The target is an esterase from Pseudomonadota: MTNTILYIHGLNSSPASTKASQLIAAMTDRGLQNQLRVPALHHHPRQAIAQLEALIAELGRPTLVGSSLGGYYATHLAERHGLKALLINPAVLPHELFDGYLGTQTNHYSGETWELTEDHVAALAELAVEPPADPARYQVWLQTGDETLDYRRAQAYYRHCALRIEAGGDHGFQGFAERLPMLFAFAGIASVS

The starting binder is a nanobody, with residues numbered sequentially along the chain: DVQLQASGGGSVQAGGSLRLSCVASQNNILSIVLGWYRQVPGSQRERVALIYRSKAVYAGSVEGRFTISRDNAKNSIYLQMNNLKPEDSAVYYCRALSGEFYWGQGTQVTVSS

In silico complex, binder last:
């Protein structure tokens, strides 16, 4: 059985983001690039979930690694498929945040514009799950300096899971590359060398 | 905190109609997500419908037969259930997503053949 990672990026992000690039580089340096998938997700939640479901079916039982909105998606999918998930500054009930941002959005990497609609927010709400039924499946990494999301929301929601809360930092999760050995250990990826 | 009070359940023959109501304690329900879920004994609760602002989403098994609506002045949502089938028999719950998950008390719907 080959252990795999499915990385799930956040809203208006891409596989070219700093964290995704650091993870790709680390896996490539180990010759393990075939054990990592980093899809570019559609902005609409139903299409993004459909992409992720197809990859889960292909990979079997990947470990999910989700950042921000990708952490919300990872939680939904982990509960649906009984998968392990590592969450980095995850969003909790993001439909509430998006209510204030209805309208034109721009992807930070492609420059593509798109419309955030009431349907997007309703689709996000469809994915909401109760706090995790099996908290042992999760690691949750939070930085208190997160300027985008109030870390206390995730702290409360994931309170029974393994929480790693670091003072300071930001939404991007400062020092992510230095934390990769812990991520690899969680995912069962060979981390020695 | 959001408190939810559901009502309108009952017994009806197949092909009949019922209307469920749910009153929320929170003013200005426009920005929160409200919905109806149902549960048959021995199963998990399943989503029936939800509403956010003007957008409603339905489970495939009820689409075309059920309509969720809201009355913001009364802080209420409704579920109009038409052409009821025996498989629609369940305890129906309303739910609010407002900072946390809030559930109303269930109301029984029983559809006889």
């Amino acid at each position: 059985m080959t252990n795999t990672i499915l990385y799930i990026h956040g809203l208006n992000s891409s596989p070219a983001s700093t964290k995704a690039s650091q993870l790709i580089a680390a896996m490539t340096d180990r010759g393990l690039q075939n054990q990592l998938r980093v899809p570019a997700l559609h902005h609409h939640p139903r299409q993004a979930i459909a992409q992720l479901e197809a990859l889960i079916a292909e990979l079997g039982r990947p470990t999910l690694v989700g950042s921000s909105l990708g952490g919300y998606y990872a939680t939904h999918l982990a509960e649906r498929h009984g998968l392990k998930a590592l969450l980095i500054n995850p969003a909790v009930l993001p439909h509430e945040l998006f209510d204030g941002y209805l309208g034109t959005q721009t992807n930070h990497y492609s420059g593509e514009t798109w419309e955030l609609t009431e349907d997007h927010v309703a689709a996000l709400a469809e994915l909401a799950v109760e706090p995790p039924a099996d908290p042992a499946r999760y690691q949750v990494w939070l930085q208190t300096g997160d300027e985008t999301l109030d870390y206390r929301r995730a702290q409360a929601y994931y309170r029974h899971c393994a929480l790693r809360i670091e003072a300071g930092g930001d939404h991007g999760f400062q020092g992510f590359a230095e934390r990769l050995p812990m991520l690899f250990a969680f995912a069962g990826i060979a981390s020695v060398s | 905190d959001v408190q939810l009070q559901a009502s309108g359940g009952g017994s009806v023959q197949a092909g009949g109609s019922l209307r469920l109501s749910c009153v929320a304690s929170q003013n200005n329900i426009l920005s929160i997500v409200l919905g109806w879920y149902r549960q048959v004994p021995g199963s998990q609760r399943e989503r029936v419908a939800l509403i956010y602002r003007s957008k409603a989403v339905y489970a495939g098994s009820v689409e075309g037969r059920f309509t969720i609506s809201r009355d913001n002045a009364k802080n209420s949502i409704y579920l109009q259930m038409n052409n009821l089938k025996p498989e629609d028999s369940a305890v129906y719950y309303c739910r609010a997503l407002s900072g946390e998950f809030y559930w109303g008390q269930g109301t029984q719907v029983t559809v006889s053949s």

All structures and outcomes here were computed by a model, and none has been tested in the laboratory.

## Step 1: position 55

With valine in place of Lys55 in CDR2, the nanobody was predicted to bind more tightly. The lysine had formed a salt bridge with the target's Asp119 and rested against Glu118 and Ala122. Valine gave up the bridge but still touched the latter two, suggesting that compact packing on this helix was worth more than an exposed charge pair. The mutation entered the parent sequence.

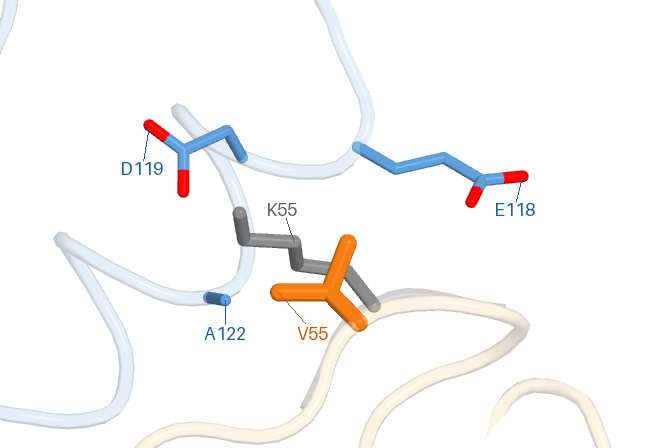
Valine (new side chain, orange) in place of Lys55 (old side chain, gray), with target residues Glu118, Asp119 and Ala122 in blue. These views use one predicted model apiece and draw its polar contacts as dashes; only those that persist from model to model count as bonds in the text.

## Step 2: position 53

Histidine in place of Arg53 in CDR2 was strongly disfavored by the calculation. Contact with the target's Glu118 survived, but the salt bridge to Asp99 did not, probably because histidine is shorter and mostly uncharged. Two backbone hydrogen bonds also disappeared, from binder Ser54 to Glu118 and from binder Gly99 to Arg153.

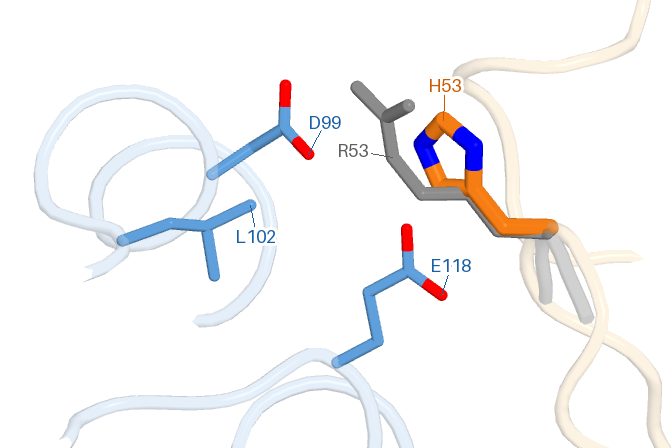
Histidine in place of Arg53, near target Asp99, Leu102 and Glu118.

## Step 3: position 33

Asparagine in place of Val33 in CDR1 made binding much less likely, by the model. Valine had lain against the target's Ala125, whereas the variant could not be placed reliably. A polar amide may be a poor partner for alanine's methyl group.

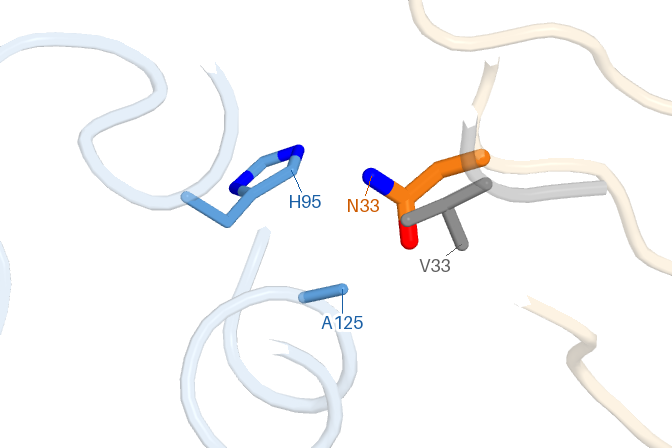
Asparagine in place of Val33, near target His95 and Ala125.

## Step 4: position 53

Tyrosine in place of Arg53 was predicted to impair binding severely. No dependable model of the complex emerged. Like histidine, tyrosine offered a ring where the target's Asp99 had met a flexible, positively charged chain, and the missing charge was a plausible cause.

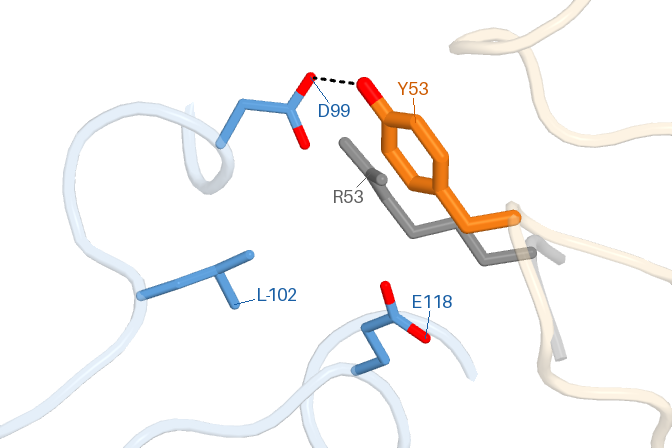
Tyrosine in place of Arg53, near target Asp99, Leu102 and Glu118.

## Step 5: positions 57, 98 and 101

Tyrosine in place of Val57, histidine in place of Ser98 and asparagine in place of Phe101 were together heavily disfavored by the calculation. The variant's position on the target was uncertain. In the parent sequence, Val57 had touched the target's Glu126, Ser98 had grazed Glu96, and Phe101 had covered Leu93, Ala128, Val129 and Glu130. Losing that aromatic cover was a likely contributor, though the three effects could not be separated.

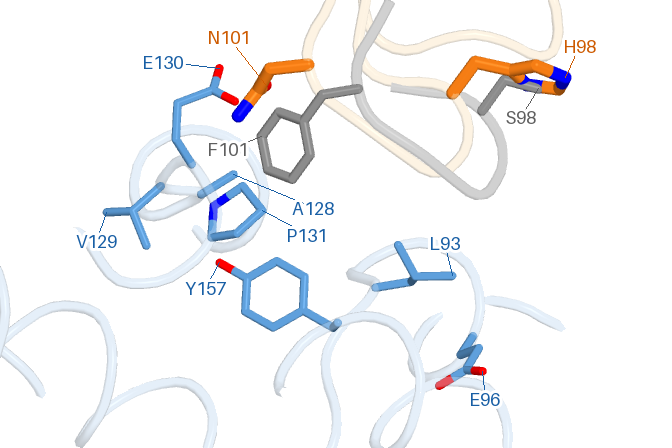
Asparagine in place of Phe101 and histidine in place of Ser98, near target Leu93, Glu96 and Ala128 to Pro131.

## Step 6: positions 53, 98 and 100

A variant with glutamate in place of Arg53, proline in place of Ser98 and lysine in place of Glu100 was far less likely to bind, by the model. It had no well-defined binding orientation. Glutamate could have been repelled by the target's Asp99 and Glu118. The two replaced CDR3 residues had only brushed the target, but proline might have distorted their loop, so the cause remained open.

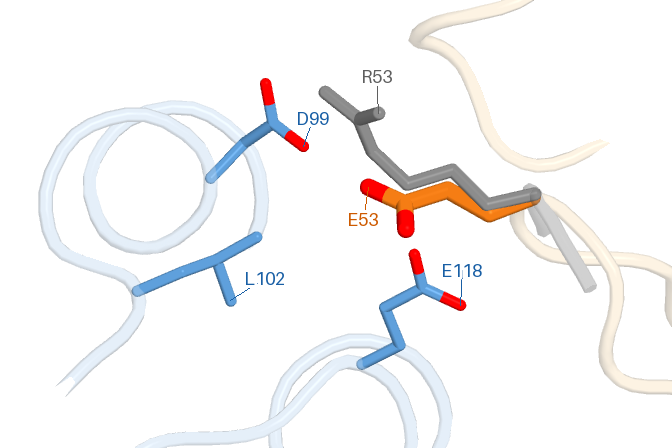
Glutamate in place of Arg53, overlaid on the parent's pose, near target Asp99, Leu102 and Glu118.

## Step 7: position 50

Predicted binding was much weaker with proline in place of Leu50 in CDR2. Leucine had leaned on the target's Glu126, and without it the model found no convincing complex. Proline has less reach and lacks a backbone NH, so both packing and local structure may have suffered.

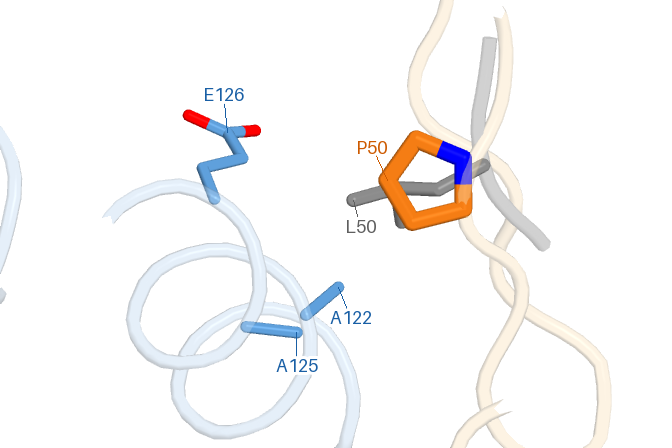
Proline in place of Leu50, near target Ala122, Ala125 and Glu126.

## Step 8: position 50

The calculation strongly disfavored valine in place of Leu50. Again the binding geometry was unresolved. Since valine is also nonpolar, hydrophobicity alone seemed insufficient: leucine's length or shape was probably needed to meet the target at Glu126.

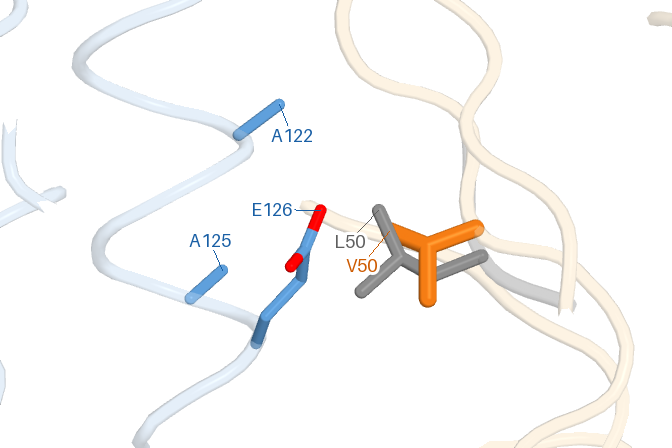
Valine in place of Leu50, near target Ala122, Ala125 and Glu126.

## Step 9: position 52

Tryptophan in place of Tyr52 in CDR2 was predicted to weaken binding greatly. Tyrosine had hydrogen-bonded to the target's Asp99 while packing against that residue, Glu118 and Val121. The variant could not be docked with confidence, perhaps because the larger indole could not reproduce this combination of fit and hydrogen bonding.

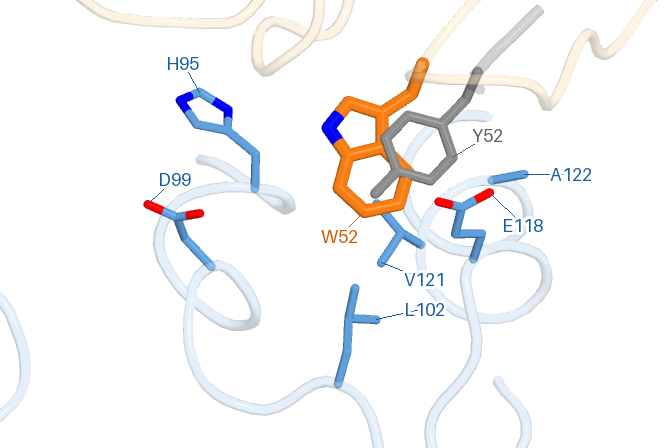
Tryptophan in place of Tyr52, near target Asp99, Glu118 and Val121.

## Step 10: positions 53, 98 and 99

Lysine in place of Arg53, lysine in place of Ser98 and histidine in place of Gly99 were together favored by the calculation. Lys53 preserved the salt bridge to the target's Asp99, and His99 kept glycine's backbone hydrogen bonds to Glu96 and Arg153. Lys98 only skimmed Leu93, His95 and Glu96.

The clearest change was at the binder's unmutated Leu97, which gained packing against the target's Leu93 and Ala128 and a backbone hydrogen bond to His95. CDR3 seemed to have settled more closely, though no single mutation could be credited. All three joined Val55 in the parent sequence.

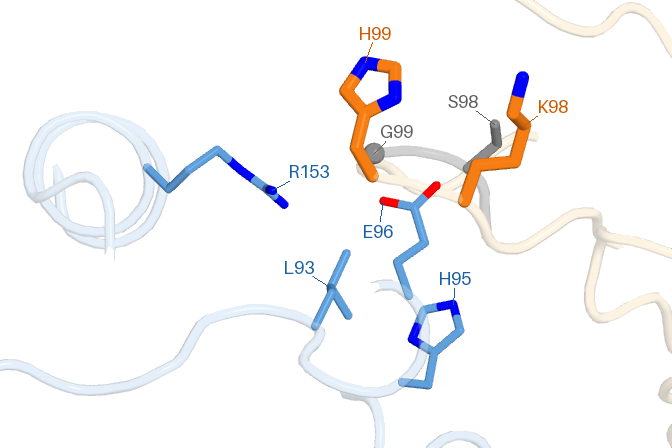
Histidine in place of Gly99 and lysine in place of Ser98, near target Leu93, His95, Glu96 and Arg153.

## Step 11: position 33

In the new parent sequence, asparagine in place of Val33 was predicted to impair binding sharply. This time the asparagine could be located, touching the target's Ala125 as valine had. The contacts therefore did not explain the loss, although the cost of burying an amide against a nonpolar surface would fit both attempts.

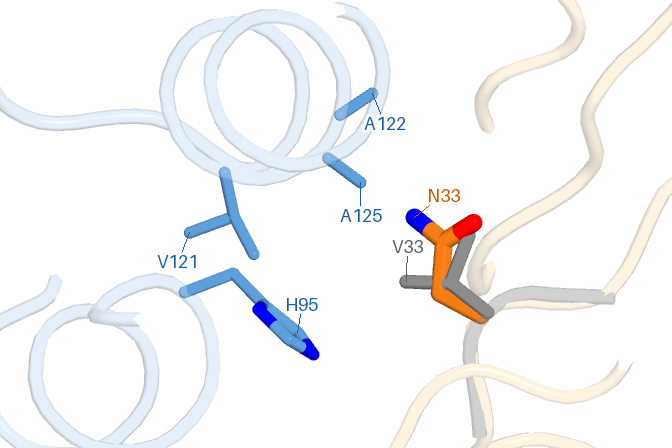
Asparagine in place of Val33, near target His95, Val121, Ala122 and Ala125.

## Step 12: position 101

By the model, tyrosine in place of Phe101 in CDR3 left the nanobody much less likely to bind. The ring kept its neighbors on the target, Leu93, Ala128, Val129 and Glu130, and added a hydrogen bond to the backbone of Val129. Binder Tyr52 gained packing on Asp99, but Leu97 lost touch with Ala128. Accommodating the hydroxyl may have shifted CDR3, though these small changes hardly accounted for so large a penalty.

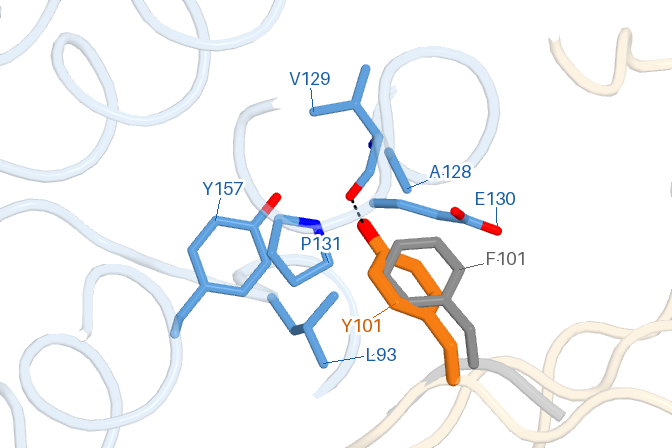
Tyrosine in place of Phe101, near target Leu93, Ala128, Val129 and Glu130.

## Step 13: position 101

Aspartate in place of Phe101 was predicted to bind far more weakly. It made no lasting contact with the target, as might be expected of a short acid facing nonpolar residues and Glu130. Although binder Tyr52 again gained packing on Asp99, Leu97 came away from Leu93 and Ala128, and His99 lost its backbone bond to Arg153. The phenyl ring appeared to support the rest of CDR3.

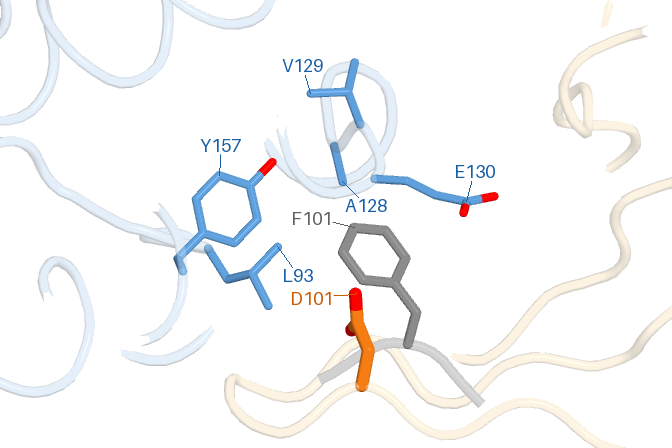
Aspartate in place of Phe101, near target Leu93, Ala128, Val129 and Glu130.

## Step 14: positions 52, 57 and 99

The combination of asparagine in place of Tyr52, alanine in place of Val57 and methionine in place of His99 was strongly disfavored by the calculation. No trustworthy complex was obtained. The first two mutations shortened side chains that had reached the target's Asp99, Glu118, Val121 and Glu126. His99 had bonded through its backbone, which methionine could in principle do too, but none of the mutations was tested alone.

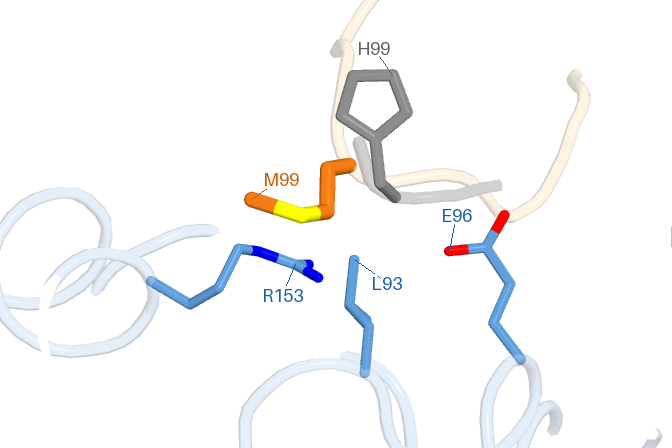
Methionine in place of His99, overlaid on the parent's pose, near target Leu93, Glu96 and Arg153.

## Step 15: positions 52, 55 and 95

With asparagine in place of Tyr52, alanine in place of Val55 and threonine in place of Arg95, predicted binding fell steeply. The model could not settle on a placement. Val55 had packed against the target's Glu118, Asp119 and Ala122, while Arg95 had made only glancing contact with Ala125 and Ala128. Loss of Tyr52, shared with the previous step, was a reasonable but unproven explanation.

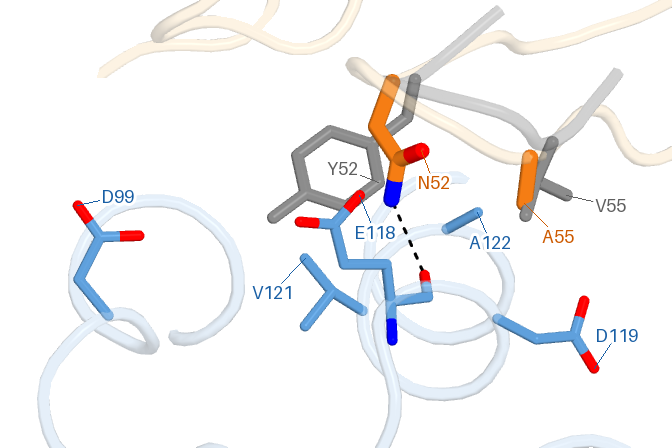
Asparagine in place of Tyr52 and alanine in place of Val55, near target Asp99, Glu118, Asp119, Val121 and Ala122.

## Step 16: position 30

Tyrosine in place of Leu30 in CDR1 was predicted to improve binding. Leucine had made no consistent contact with the target, and tyrosine only just reached Glu118. So light a touch did not explain the gain, which may have come from an effect on the loop's shape. The mutation was kept.

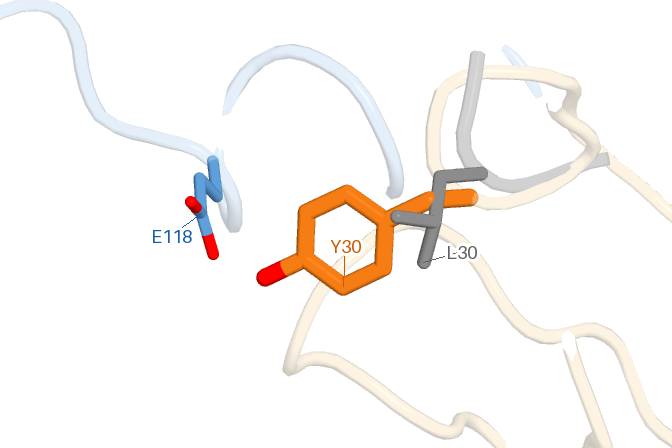
Tyrosine in place of Leu30, near target Glu118.

## What the predictions favored

The best design carried Tyr30, Lys53, Val55, Lys98 and His99. It had a confidently modelled interface and was much more likely to bind than the starting nanobody, by the model.

Its sequence was: DVQLQASGGGSVQAGGSLRLSCVASQNNIYSIVLGWYRQVPGSQRERVALIYKSVAVYAGSVEGRFTISRDNAKNSIYLQMNNLKPEDSAVYYCRALKHEFYWGQGTQVTVSS

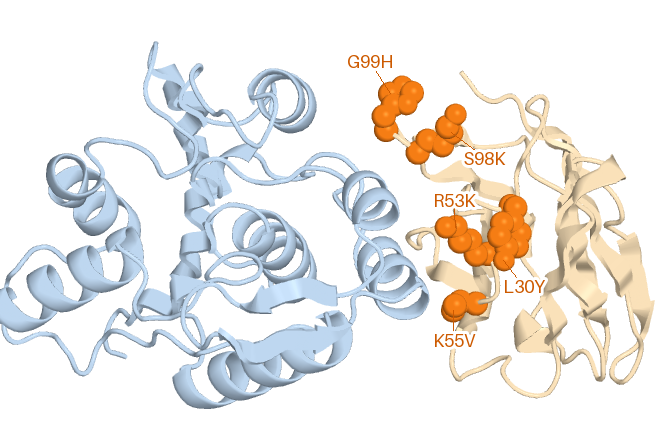
The final complex, with the target in pale blue, the binder in pale orange and side chains that differ from the start as orange spheres.

Against the target's acidic Asp99 and Glu118, the predictions favored a flexible positive side chain at binder position 53, tyrosine at 52 and a hydrogen-bonding serine at 54. Along the helical surface from Glu118 to Glu126, they favored nonpolar packing by Val33, Leu50 and Val55, with Val57 also in contact. On the target's Leu93 and Ala128 to Glu130, they favored Leu97 and an unsubstituted phenyl ring at 101, beside backbone hydrogen bonds from position 99 to Glu96 and Arg153. Framework Arg47 and Trp103, never varied, engaged Glu126 and Glu130, and tyrosine was preferred to leucine at peripheral position 30.

The calculations argued against losing the positive charge at 53, replacing Tyr52, shortening Leu50, or putting polar groups at 33 or 101. An additional polar contact was no guarantee of better predicted binding: the model preferred valine to a salt-bridging lysine at 55, and phenylalanine to a hydrogen-bonding tyrosine at 101.